# Fitting a helical minibinder to CsbD

How can a small protein cover an oily surface while satisfying the charges and backbone groups around it? That was the problem posed by this site on the general stress protein CsbD from Helicobacter. Isoleucines and leucines from helix and strand lay beside acidic side chains and polar loops. Burying hydrocarbon is generally favorable, but a polar group stripped of water needs a new partner.

Target sequence, possibly one domain of the protein: MAKDNKQIKEIWNDITEGAEVLGDKIDDYGEIIKRVKLQDGTILQLRKKSSGGARAKKEGKGGTGGSTIEIGNKKSDQTKIHNKAKENGDW

Starting minibinder, 64 residues: MESAAEIIKKIIKSIKEETPRVAAELAKSGDPEAYEKYVNRQKRILRGFYLLLELAEEEEKEAQ

A model of the two together, with the target as the first chain:
């Protein structure tokens, strides 16, 4: 799990350099999802907050609520890299 | 089917295979600034994916 939102943002900036920028999506909470496509067809997405973390925060739990990098070749093969911050990312 | 770590390893392998080929072409072009910029960019990208791989493997370990 990533240390904080800053680490997630730093990794995202590094790994997406030169990648094809895709159109943004909007998550269920109205937040923008940044999307890029790598040369091998892999889709990377960056969320301000994971959906599981958002539920935990609403319930007053100390969940992993921070920004999340999601990785998938296809929409059905997504996986997530979370961070320990309880607040949304600030990109 | 594929885990996050497996996906990231394939991306890293692709970058490591591409980098020397493109770098060699840039060296032939006689533009040392373009060569340096490309190599430095590829190093930064690769470092980012290695960090991401470490995090993915850590999360898989915690899930067991």
């Amino acid at each position: 799990m990533a240390k904080d939102n800053k680490q997630i943002k730093e990794i995202w900036n590094d790994i997406t350099e030169g990648a094809e920028v895709l159109g943004d999506k909007i998550d269920d909470y109205g937040e923008i999802i940044k999307r890029v496509k790598l040369q091998d067809g892999t889709i990377l997405q960056l969320r301000k907050k994971s959906s599981g973390g958002a539920r935990a925060k609403k319930e007053g739990k100390g969940g992993t609520g921070g920004s999340t990098i999601e990785i998938g070749n296809k929409k059905s093969d997504q996986t997530k890299i979370h961070n320990k911050a309880k607040e949304n990312g600030d990109w | 089917m594929e885990s996050a770590a497996e996906i990231i390893k394939k991306i890293i392998k692709s970058i490591k295979e591409e980098t020397p080929r493109v770098a060699a072409e840039l060296a032939k072009s006689g533009d040392p600034e373009a060569y340096e910029k490309y190599v430095n960019r590829q190093k930064r990208i690769l470092r980012g994916f290695y960090l991401l791989l470490e995090l993915a493997e850590e999360e898989e370990k915690e899930a067991q």

All structures and effects on binding described here were computed, so they are plausible guesses rather than measurements. A script chose the mutations, and each design was built on and compared with the best so far, called the incumbent.

## Design 1: A4K, I11F, R44Y, L55N

In the A4K, I11F, R44Y and L55N mutant, predicted binding was greatly diminished. The variant could not be placed reliably on the target, so only the old contacts offered clues.

On the binder's first helix, Ala4 had rested on target Thr79, and Ile11 on target Leu38 and Thr42. On its second, Arg44 had formed a salt bridge with target Glu17, and Leu55 had met target Ala2 and Ile81. Added bulk, a lost charge pair or reduced hydrophobicity could each have been responsible.

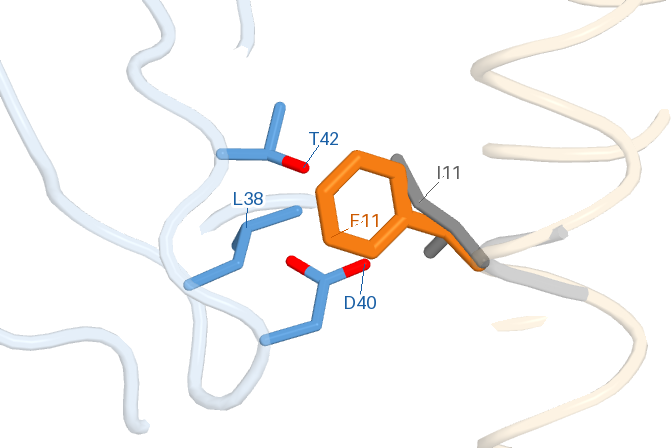
I11F overlaid on the earlier pose, with the old side chain gray, the new one orange, and target Leu38, Asp40 and Thr42 blue. These views use one predicted model apiece and draw its polar contacts as dashes; the description keeps to bonds found in a majority of the models.

## Design 2: R44D, L55Q

Following R44D and L55Q, the target was expected to be bound less well than by the incumbent. Binder Asp44 put a negative charge beside target Asp14 and Glu17, presumably turning attraction into repulsion. Binder Gln55 still reached target Ala2 and Ile81 and added Met1, but brought a polar amide to these nonpolar neighbors. Neither mutation was kept.

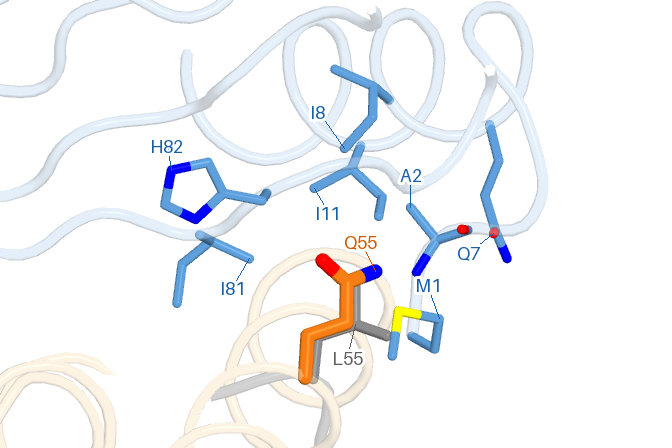
L55Q among target residues including Met1, Ala2 and Ile81.

## Design 3: I7L, R41H, F49L, E58M

There was reason to expect that I7L, R41H, F49L and E58M left binding about the same, and the incumbent stayed. Binder Leu7 retained the contact with target Ile71. Binder His41 lay against target Glu17, as arginine had, while also hydrogen bonding to its backbone and reaching Gly18. The smaller binder Leu49 kept target Ile15 but lost Leu38, and binder residue 58 still only grazed target Met1. Gains and losses may have cancelled.

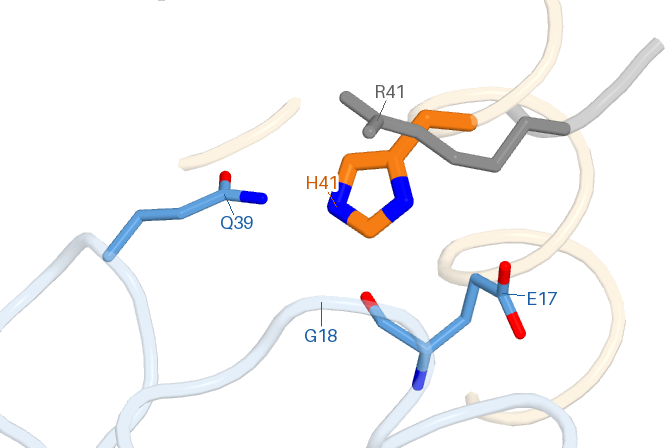
R41H beside target Glu17, Gly18 and Gln39.

## Design 4: K37F, I45V

For binding to the target, K37F with I45V was predicted to be beneficial, and this design became the incumbent. Binder position 37 had no persistent target contact before or after. Binder Ile45 had pressed against target Glu17, whereas the shorter valine only brushed Asp14, Ile15 and Glu17. Binder Arg44 also stopped packing against target Asp14. Less hydrocarbon beside the acids may have helped, but the contacts did not clearly explain the gain.

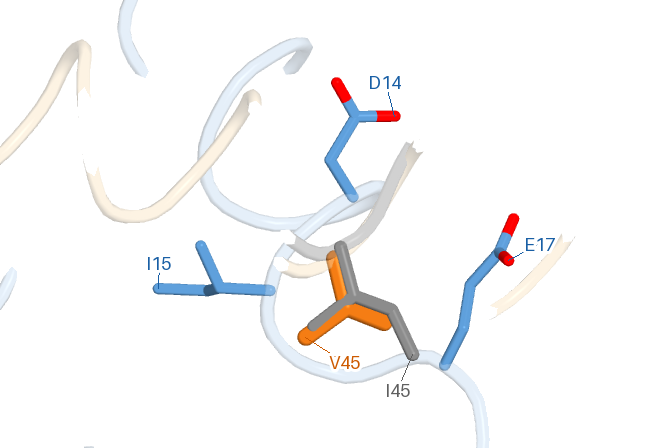
I45V near target Asp14, Ile15 and Glu17.

## Design 5: G48I, L55V

According to the prediction, the G48I and L55V variant bound far worse than the incumbent, and no dependable arrangement of the complex emerged. Binder Gly48 had sat just within reach of target Ile11, Asp14 and Ile15. Glycine lets helices approach closely, so isoleucine may have wedged them apart. Valine at binder position 55, shorter and less suited to a helix than leucine, could also have contributed.

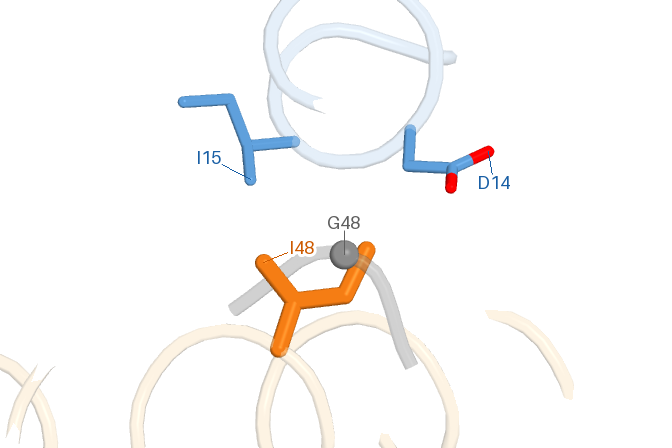
G48I overlaid on the earlier pose, beside target Asp14 and Ile15.

## Design 6: S29A, E59Q

In the S29A and E59Q mutant, modelled binding was enhanced, and both mutations were carried forward. Binder Glu59 had touched target Met1 and hydrogen bonded to the backbone of His82. Glutamine preserved these interactions and added a bond to the backbone of target Lys80. Unlike a carboxylate, an amide can donate as well as accept hydrogen bonds, which plausibly suited this loop.

Elsewhere, gains included packing between binder Phe49 and target Leu44. Binder position 29 stayed outside the interface, although alanine might have steadied its helix.

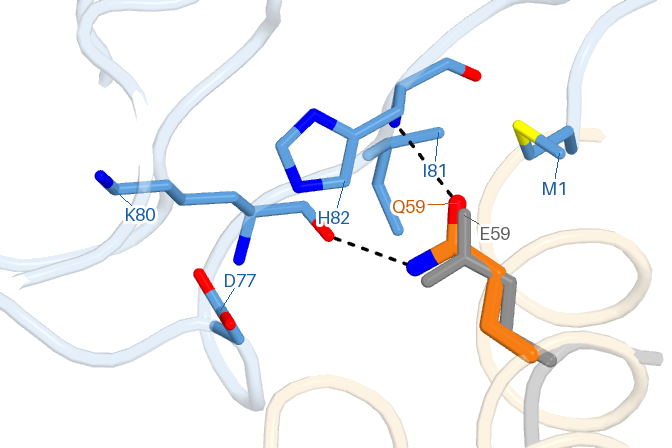
E59Q with target Met1, Asp77, Lys80, Ile81 and His82.

## Design 7: I8V, E36D, L51A, K61R

Following I8V, E36D, L51A and K61R, the target was predicted to be bound better, making this the new incumbent. Binder Val8 only skimmed target Ile71, where isoleucine had packed, while binder Ala51 still met target Ile11. Binder positions 36 and 61 had no lasting target partner in either form.

New contacts joined binder Arg41 to target Gly18 and binder Val45 to target Glu17. Smaller side chains perhaps let the helices settle differently, but no single mutation could be credited.

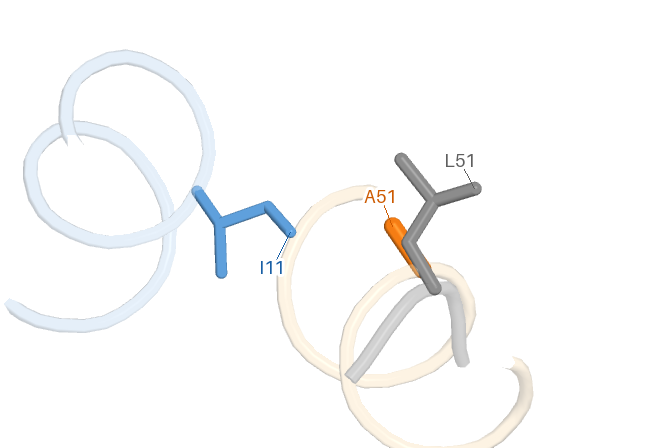
L51A facing target Ile11.

## Design 8: S3P, V45A

There was reason to expect that S3P and V45A made binding weaker. Binder Pro3 lost serine's faint contact with target Gln78, and neighboring binder Ala4 lost its backbone hydrogen bond to that residue. Binder Ala45 no longer reached target Glu17, and binder Arg41 and Arg44 also lost packing. Proline may have distorted the start of the helix, or alanine may have been too small at position 45.

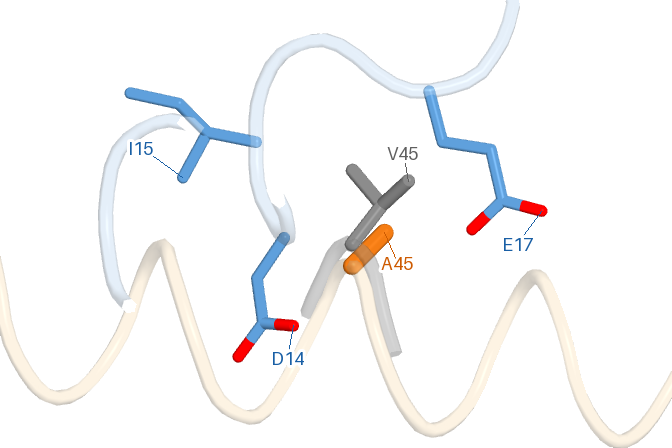
V45A near target Asp14, Ile15 and Glu17.

## Design 9: A4P, E33R

For computed binding, A4P with E33R was detrimental. Binder Pro4 still leaned on target Thr79, but the backbone-to-backbone hydrogen bond with target Gln78 disappeared. Proline lacks an amide hydrogen, which offered a likely reason. Binder contacts with target Thr42, Leu44 and Met1 were also lost, while binder position 33 remained away from the interface.

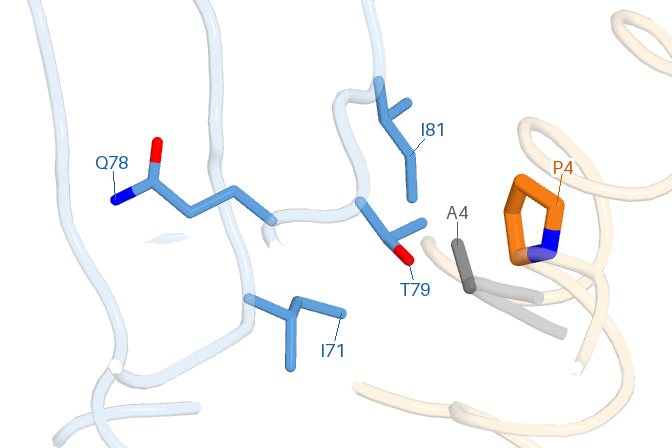
A4P with target Ile71, Gln78, Thr79 and Ile81.

## Design 10: I15V, E25M

According to the prediction, the I15V and E25M variant bound much as the incumbent did, and it was not adopted. Neither binder position engaged the target consistently before or after mutation, in keeping with the neutral result.

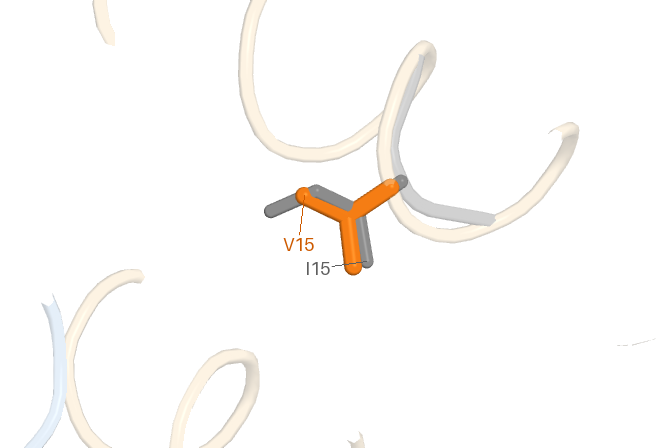
I15V on the binder, with no target residue close enough to draw.

## Design 11: I7T, A27L

In the I7T and A27L mutant, expected binding was diminished. Binder Thr7 still contacted target Ile71, but its hydroxyl was probably a poor match for that hydrocarbon. Binder position 27 remained without a target partner. The binder also lost its backbone bond to target Gln78 and packing against Thr42 and Leu44, suggesting a disturbance beyond the mutated sites.

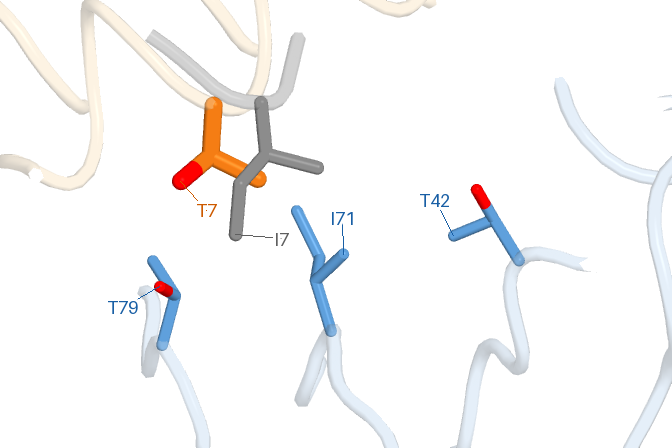
I7T beside target Thr42, Ile71 and Thr79.

## Design 12: E18R, L52Y

Following E18R and L52Y, the target was modelled as less well bound than by the incumbent. Binder position 18 hydrogen bonded to target Gln39 with either side chain. Binder Tyr52 kept leucine's contacts with target Ile11 and Ile81, reached Ile69 and Ile71, and bonded to the Ile69 backbone.

However, binder Ile7, Ile11 and Arg41 parted from target Ile71, Thr42 and Gly18, respectively. The large ring may have gained its contacts at the expense of the wider fit.

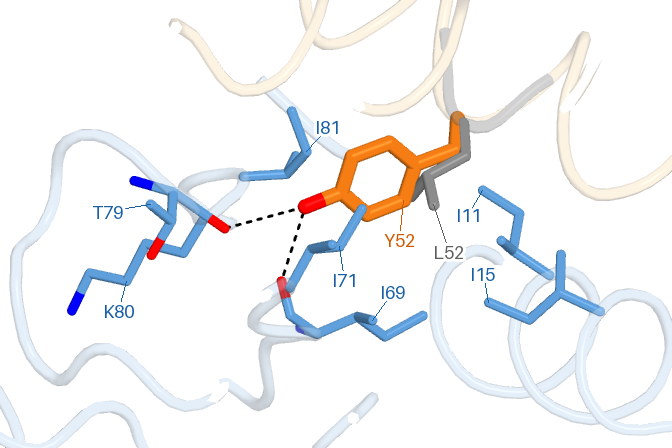
L52Y among target residues including Ile11, Ile69, Ile71 and Ile81.

## Design 13: V45I, L55I, E58D, Q59L

There was reason to expect that V45I, L55I, E58D and Q59L made binding much weaker. Binder Ile45 still met target Glu17, and binder Ile55 exchanged target Gln7 for Met1 while retaining Ala2 and Ile81.

The polar losses were more striking. The shorter binder Asp58 lost glutamate's hydrogen bond to the backbone of target Met1, and binder Leu59 could not reproduce glutamine's bonds to target Lys80 and His82. Together these changes probably loosened the end of the second helix.

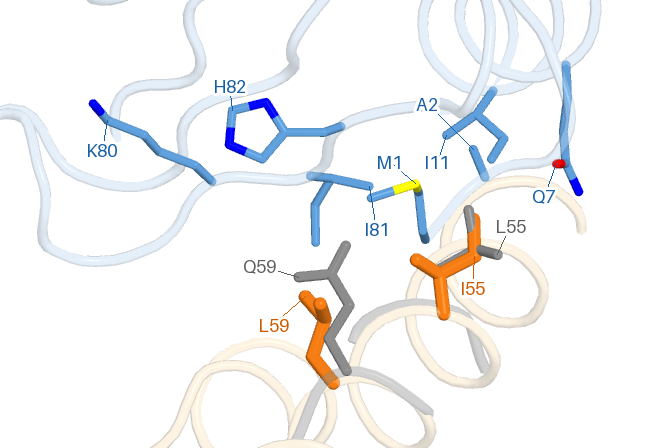
L55I and Q59L with target residues including Met1, Ala2, Lys80, Ile81 and His82.

## Design 14: E2Q, R41M

For binding to the target, E2Q with R41M was predicted to be detrimental. Binder Gln2 lost a marginal contact with target Thr79, and binder Met41 held target Glu17 but released Gly18. Binder Arg44 lost packing against target Glu17, and binder Glu58 lost its bond to target Met1. Position 41 may favor a polar side chain near this acid, which would also fit the tolerance of histidine in design 3.

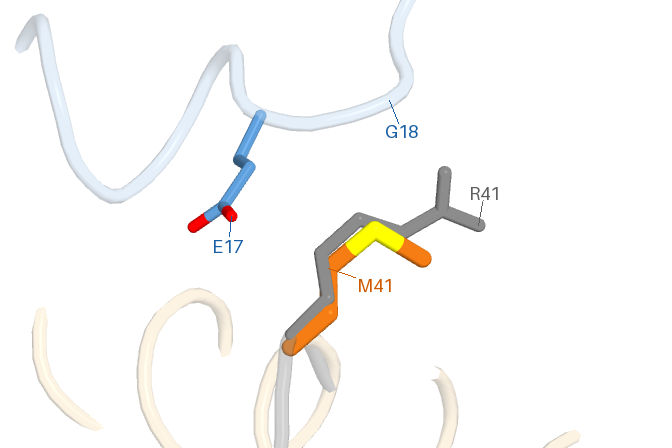
R41M beside target Glu17 and Gly18.

## Design 15: A4N, I7V

According to the prediction, the A4N and I7V variant bound worse than the incumbent. Binder Asn4 gained a hydrogen bond to target Thr79 but gave up the backbone bond to Gln78. Binder Val7 stayed on target Ile71, while binder Ile11 left target Leu38 and Thr42 for Ile71, and binder Phe49 lost target Leu44. The first helix seemed to have slipped into a poorer position.

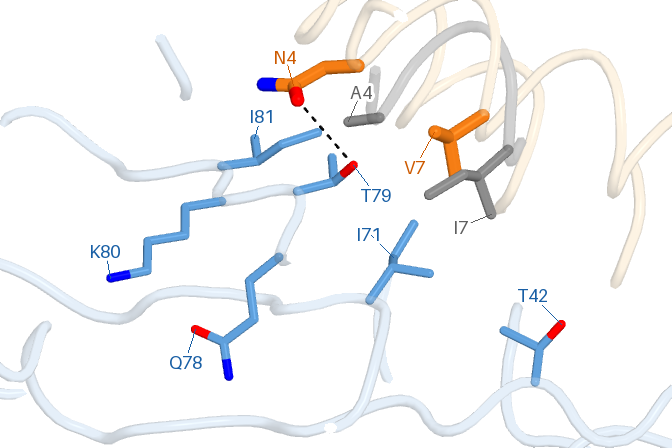
A4N and I7V with target residues including Thr42, Ile71, Gln78 and Thr79.

## Design 16: R44Q, F49I, L52E, E58Q

In the R44Q, F49I, L52E and E58Q mutant, computed binding was sharply diminished, and the pose was too uncertain to assign contacts. Binder Leu52 had nestled against target Ile11 and Ile81, where burying a carboxylate would probably be costly. The other mutations removed the charge that paired with target Glu17, the ring that spanned target Ile15, Leu38 and Leu44, and the carboxylate that bonded to target Met1. Their effects could not be separated.

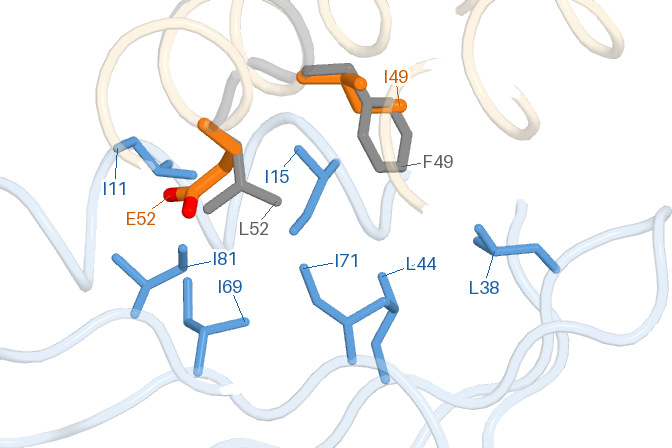
L52E and F49I overlaid on the earlier pose, with target residues including Ile11, Ile15, Leu38 and Ile81.

## The resulting binder

Design 7 was the best overall, with far better predicted binding than the start and a confidently modelled interface. It carried I8V, S29A, E36D, K37F, I45V, L51A, E59Q and K61R.

Final sequence: MESAAEIVKKIIKSIKEETPRVAAELAKAGDPEAYDFYVNRQKRVLRGFYALLELAEEQEREAQ

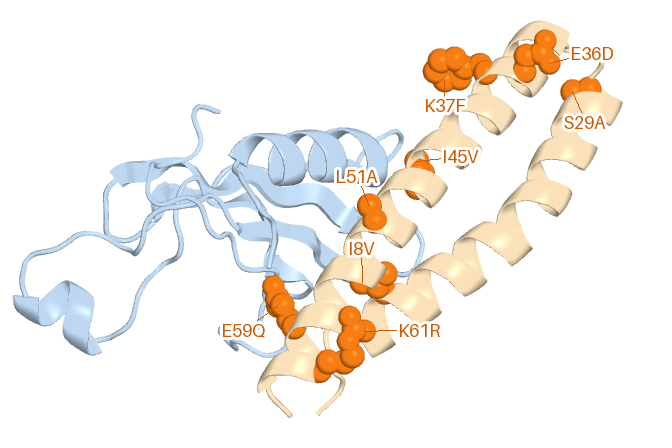
The final complex, with the target pale blue, the binder pale orange and side chains that differ from the start as orange spheres.

## What this target wants from a binder

Because mutations always came in groups, preferences at single positions remained inferences. The predictions favored a hydrophobic center: binder Ile7 and Ile11 against the target's strands, Phe49 across target Ile15, Leu38 and Leu44, and binder Leu52 and Leu55 around target Ile81. Beside it, they favored compact binder residues, with valine at 45, glycine at 48 and alanine at 51.

At the edges, they favored polar partners. Binder Arg44 and Arg47 paired with target Glu17 and Asp14, respectively, with binder Arg41 nearby, although position 47 was never varied. The binder's Ala4 backbone and its Glu58 and Gln59 side chains hydrogen bonded to the target's backbone.

The predictions disfavored designs with an acid at binder position 44, polar residues at 7, 52 or 55, added bulk at 48 or 52, beta branching at 55, proline at 3 or 4, or side chains at 58 and 59 unable to bond to the target's backbone.